# Changing a minibinder against a Slackia restriction endonuclease

The target was a restriction endonuclease from Slackia.

Target sequence: MNDISIIAQGDGILGALSNGDERAPSVGMPFPTTIVLHEDIVVAGTTHIADLDRILENVEFPVQASFVRDPDNLHDKWAIKVMLGDRRIGFVPCDVNEVLARLMDGGKMITATVFEKEQLGRWTKLHMEVKLVD

Starting binder sequence: NEEEEGESLAELEEELEELEELLDEIKASLKNEAKWMSKFVKNNPGNIGSAEYKKTYARFMQSYEDILEAYREILREYERLKRRIERRRRQ

All structures and binding outcomes described here were computed, not measured.

## Alanine in place of Ser29

Alanine in place of the binder's Ser29 left predicted binding essentially as it was. Both residues lay against target Trp123 from the first helix, suggesting that the serine hydroxyl contributed little. The starting design remained the incumbent, the best so far.

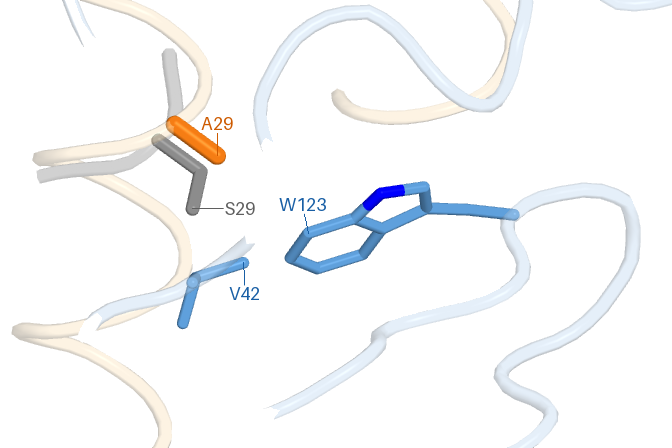
Alanine (orange) in place of Ser29 (gray), with target Val42 and Trp123 (blue). Dashes in these pictures mark polar contacts in a single prediction; a bond that most other predictions lack is treated as absent in the text.

## Asparagine in place of Ala70

With asparagine at binder position 70, predicted binding weakened sharply. Ala70, on the second helix, had rested against target Leu120, whereas the variant could not be placed reliably on the target. A polar amide was probably a poor substitute for a methyl group beside leucine, and alanine stayed.

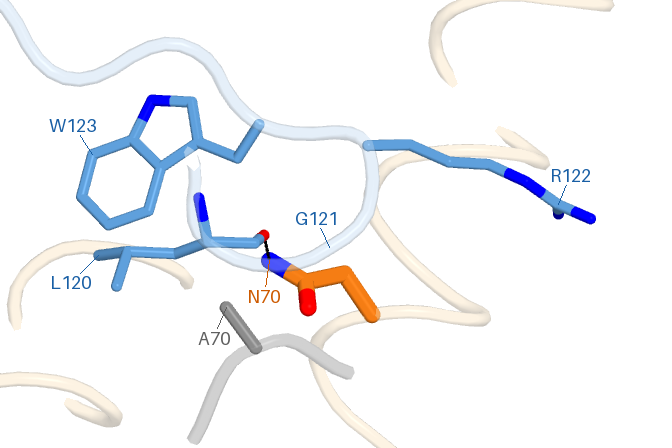
Asparagine in place of Ala70, with target Leu120, Arg122 and Trp123.

## Threonine in place of Lys35, histidine in place of Phe60

Against the incumbent, the Thr35 and His60 design was predicted to be much the weaker binder and was dropped. Binder Lys35 had touched target Cys94, and binder Phe60 target His48. No dependable complex emerged, and neither change could be blamed individually.

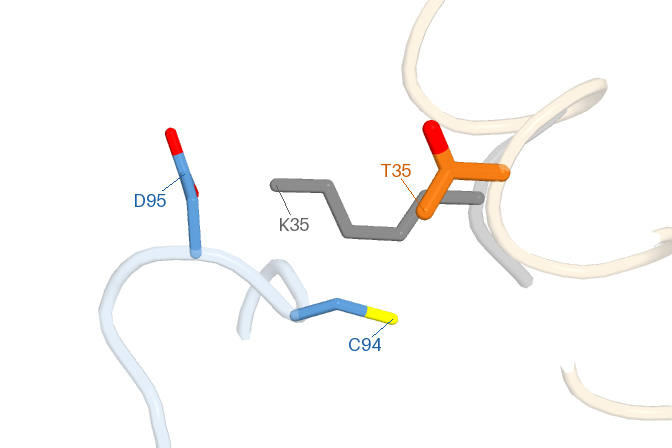
Threonine in place of Lys35, overlaid on the incumbent's pose, with target Cys94 and Asp95.

## Glutamine in place of Ser29, arginine in place of Trp36

In the Gln29 and Arg36 design, the modelled interaction was strongly disfavoured, with no convincing binding position. Binder Ser29 had met target Trp123, while Trp36 had covered target Gly45, His48, Phe91 and Cys94. Trading that broad aromatic surface for a charge was plausibly costly, although glutamine could also have contributed. Neither was kept.

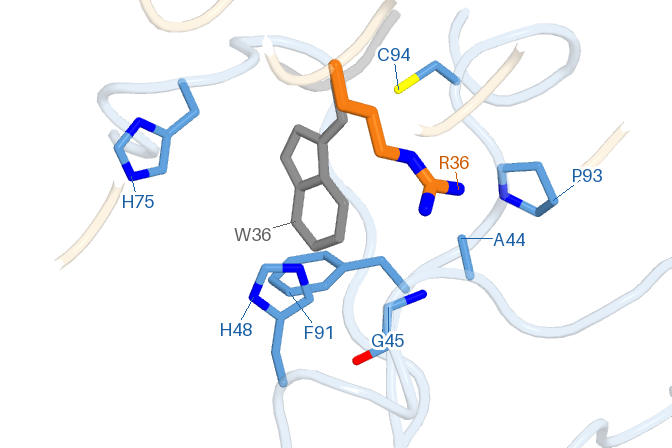
Arginine in place of Trp36, overlaid on the incumbent's pose, with target Gly45, His48, Phe91 and Cys94.

## Serine in place of Ala70

Predicted binding after serine replaced Ala70 was far weaker, and the binder's placement was uncertain. Serine adds only a hydroxyl, so the contact with target Leu120 appeared sensitive to even a small polar group. The incumbent stood.

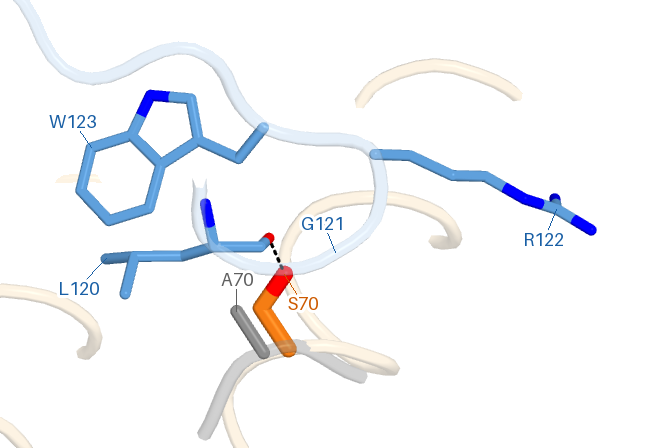
Serine in place of Ala70, with target Leu120, Arg122 and Trp123.

## Aspartate in place of Glu25, alanine in place of Ser29

Modelled with the target, the Asp25 and Ala29 design seemed a much stronger binder and became the incumbent. On the first helix, Glu25 had formed a salt bridge with target Lys125 but lay near the like charge of target Glu118. The shorter aspartate kept the bridge without that close approach. Ala29 still met target Trp123, while binder Asn32 lost contact with target Pro93.

Since Ala29 alone had been neutral, reduced repulsion was the likeliest explanation, although the changes may have cooperated.

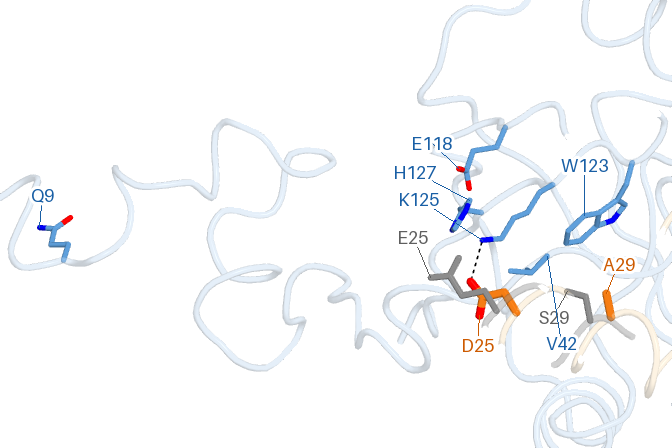
Aspartate in place of Glu25 and alanine in place of Ser29, with target Glu118, Trp123 and Lys125.

## Isoleucine in place of Lys35

Isoleucine in place of Lys35 did essentially nothing to predicted binding and was not adopted. Either side chain leaned on target Cys94, suggesting that this contact did not require a charge.

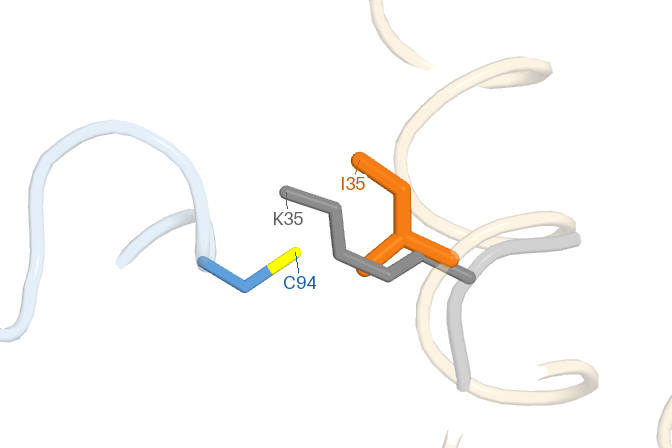
Isoleucine in place of Lys35, with target Cys94.

## Tryptophan in place of Asn32

With tryptophan at position 32 of the first helix, predicted binding improved. Asparagine had touched target Cys94 and hydrogen-bonded to its backbone. Tryptophan gave up that bond but spread across target Ala44, Gly45, Phe91 and Cys94, probably burying more nonpolar surface.

Binder Trp36 shifted from target Ala44 and Gly45 to Asn73 and Asp76. Binder Glu33 gained a hydrogen bond to target Thr47, while binder Asn43 lost its bond to the backbone of target Leu74. This design became the incumbent.

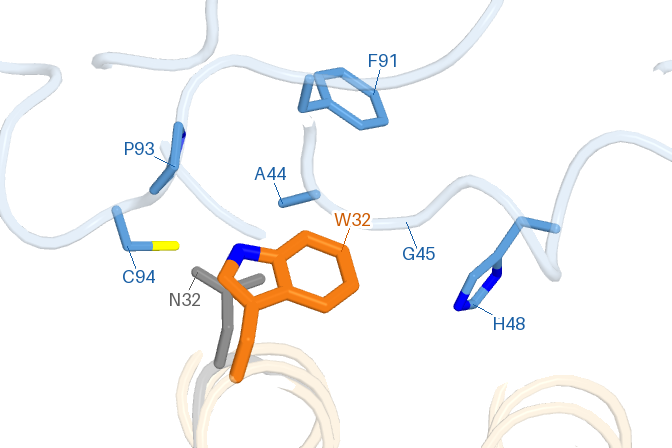
Tryptophan in place of Asn32, with target Ala44, Gly45, Phe91 and Cys94.

## Alanine in place of Ile26

Compared with the incumbent, the Ala26 design was predicted to bind about equally well. Alanine still reached target Trp123, although binder Leu22 lost contact with target Leu120. Isoleucine's bulk seemed dispensable, but the incumbent was retained.

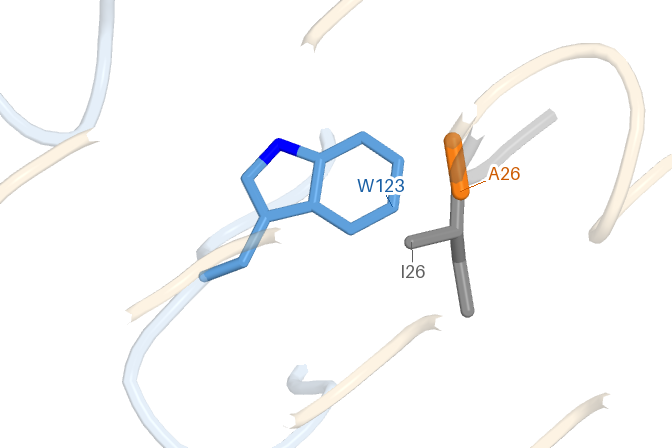
Alanine in place of Ile26, with target Trp123.

## Glutamate in place of Arg59, glycine in place of Ala70

In the Glu59 and Gly70 design, the computed interaction was heavily disfavoured, and the pair was rejected. Binder Arg59 had lain against target His48, and Ala70 against target Leu120 and Trp123. Losing alanine's methyl group may have mattered, but this design gave no trustworthy structure and did not separate the changes.

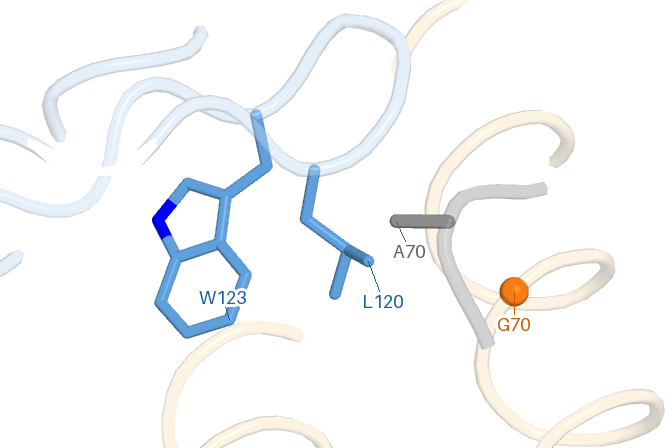
Glycine in place of Ala70, with target Leu120 and Trp123.

## Isoleucine in place of Phe40, phenylalanine in place of Asn43

Predicted binding after the changes to Ile40 and Phe43 was much weaker. Late in the first helix, Phe40 had touched target Leu74 and His75, whereas isoleucine reached only His75. Phe43 touched both but could not reproduce asparagine's hydrogen bond to the His75 backbone.

Binder Lys39 bonded to that backbone instead, losing its salt bridge to target Asp76. Binder Trp32 and Asn44 also lost their respective links to target Cys94 and Leu74. The new packing apparently did not repay these losses, and both changes were discarded.

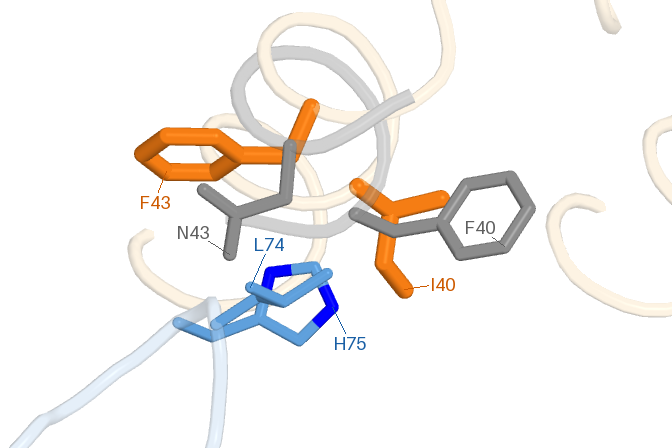
Isoleucine in place of Phe40 and phenylalanine in place of Asn43, with target Leu74 and His75 and the old binder overlaid on the new pose.

## Lysine in place of Asn43, threonine in place of Ser63

Modelled with the target, the Lys43 and Thr63 design seemed a far weaker binder and had no reliable placement. Binder Asn43 had hydrogen-bonded to the backbone of target His75, and Ser63 to target Thr47 and His48. A longer or branched side chain might have upset either geometry. The incumbent stood.

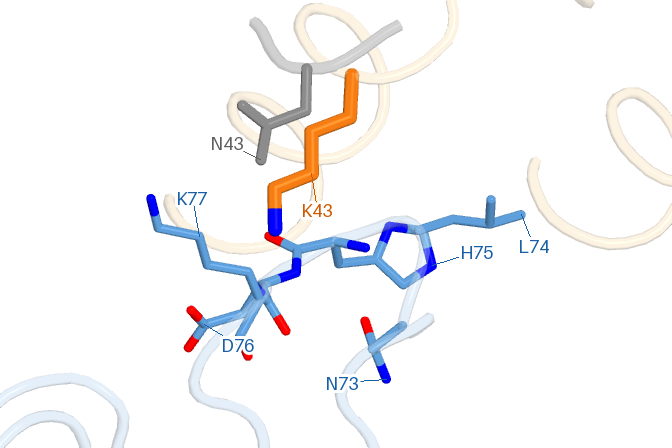
Lysine in place of Asn43, with target Leu74, His75 and Asp76.

## Alanine in place of Ile26, glutamate in place of Arg59

Together, Ala26 and Glu59 boosted predicted binding, giving a new incumbent. Ala26 kept the contact with target Trp123, while Glu59 only grazed target His48, where arginine had packed. Binder Ser63 gained a hydrogen bond to the backbone of target Thr47, and binder Glu69 a salt bridge to target Arg122. Binder Leu22 again left target Leu120.

Because Ala26 alone had been neutral, the gain pointed to Glu59, alone or in combination, perhaps through a resettling of the second helix.

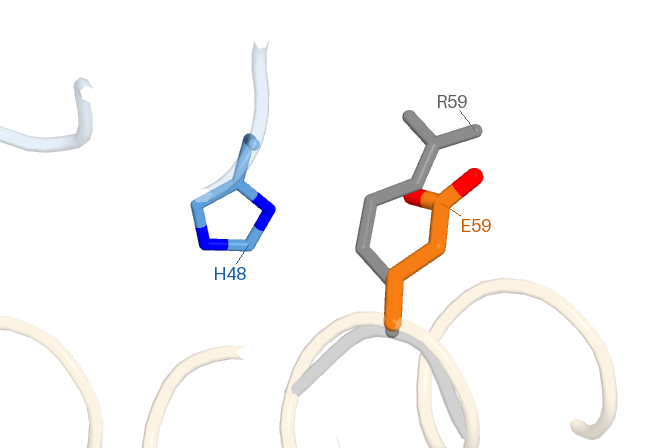
Glutamate in place of Arg59, with target His48.

## Lysine in place of Glu52, glycine in place of Ser63

With Lys52 and Gly63, predicted binding held steady, and neither was kept. Binder residue 52 scarcely reached target Leu74 in either form. Glycine lost serine's hydrogen bonds to target Thr47 and His48, and binder Lys39 its bridge to target Asp76. Possibly in compensation, binder Gln62 bonded to the backbone of target Thr47, while binder Trp36 took over from Lys35 against target Cys94.

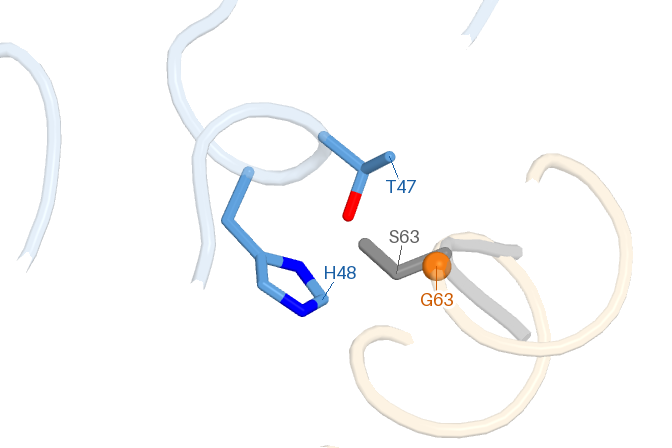
Glycine in place of Ser63, with target Thr47 and His48.

## Histidine in place of Glu18

Against the incumbent, the His18 design was predicted to be a comparable binder and was not adopted. Binder Glu18 had made no lasting contact, and histidine merely brushed target Glu118, consistent with a peripheral position.

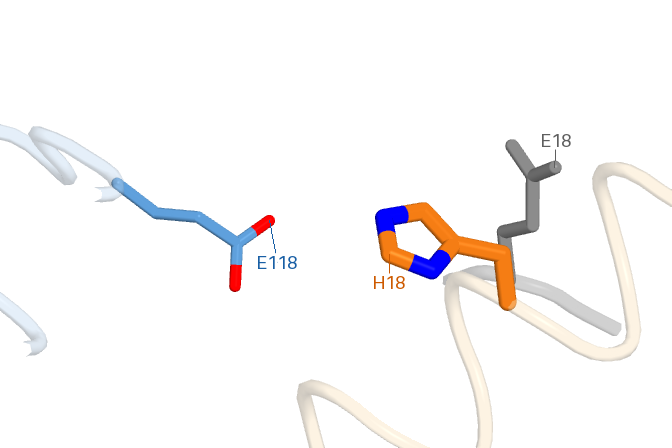
Histidine in place of Glu18, with target Glu118.

## Glycine in place of Ala70

With Gly70 as the only change, the modelled interaction was disfavoured. Alanine had fitted against target Leu120 and Trp123, whereas glycine hardly reached Leu120. New contacts from binder Asp66 to target Thr47 and binder Ile74 to target Leu120 apparently did not make up for the missing methyl group. Glycine may also have loosened the helix. Alanine stayed.

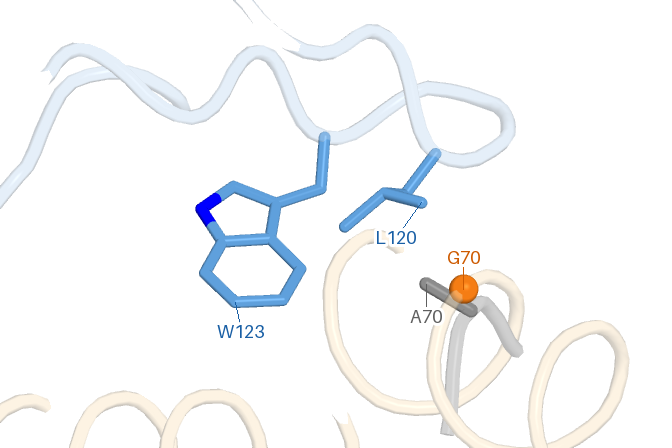
Glycine in place of Ala70, with target Leu120 and Trp123.

## Leucine in place of Phe60, valine in place of Glu69

Predicted binding after the changes to Leu60 and Val69 was far weaker, and both were rejected. Leucine, like phenylalanine, only skimmed target His48. Valine lost glutamate's salt bridge to target Arg122. Elsewhere, binder Lys39 lost its bridge to target Asp76, and binder Trp36 its hydrogen bond to target His75. These polar losses probably outweighed new packing by binder Leu22 and Trp32, but neither change was tested alone.

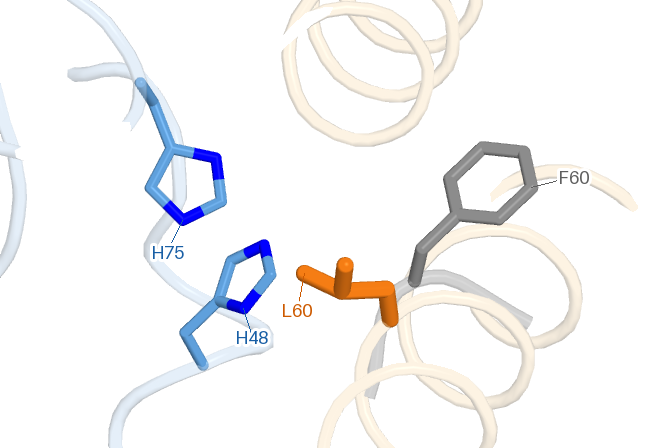
Leucine in place of Phe60, with target His48 and His75.

## The final design and what the target favoured

The best design carried Asp25, Ala26, Ala29, Trp32 and Glu59. It was predicted to bind far better than the start, with a confidently modelled interface.

Final binder sequence: NEEEEGESLAELEEELEELEELLDDAKAALKWEAKWMSKFVKNNPGNIGSAEYKKTYAEFMQSYEDILEAYREILREYERLKRRIERRRRQ

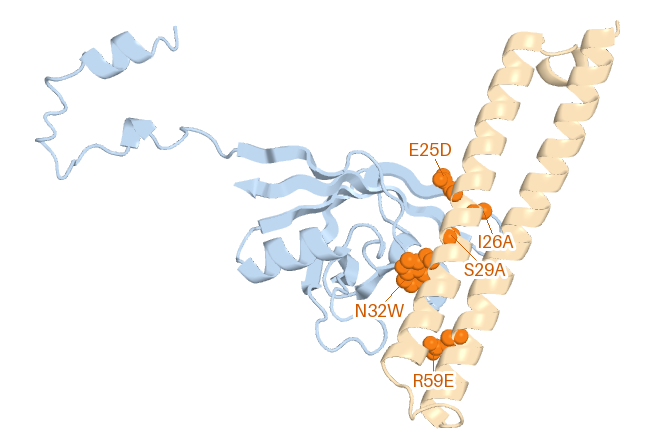
The final complex, with the target pale blue, the binder pale orange and side chains differing from the start as orange spheres.

On the binder's first helix, the predictions favoured a short acid at 25, paired with target Lys125 and clear of Glu118. Alanine sufficed at 26 and 29 against target Trp123. Large aromatics at 32, 36 and 40 covered the target around Phe91 and His75, supported by Lys39's salt bridge to target Asp76 and Asn43's backbone hydrogen bond.

On the second helix, they favoured small, nonpolar alanine at 70 against target Leu120 and Trp123, with glutamate at 59 and acids at 66 and 69 facing target Arg122. Binder Glu33 and Ser63 hydrogen-bonded to target Thr47 and His48, although the serine appeared replaceable in one design.

The predictions argued most directly against polar residues or glycine at 70. Less directly, because those changes came in pairs, they discouraged replacing binder Trp36, Phe40, Asn43, Phe60 or Glu69.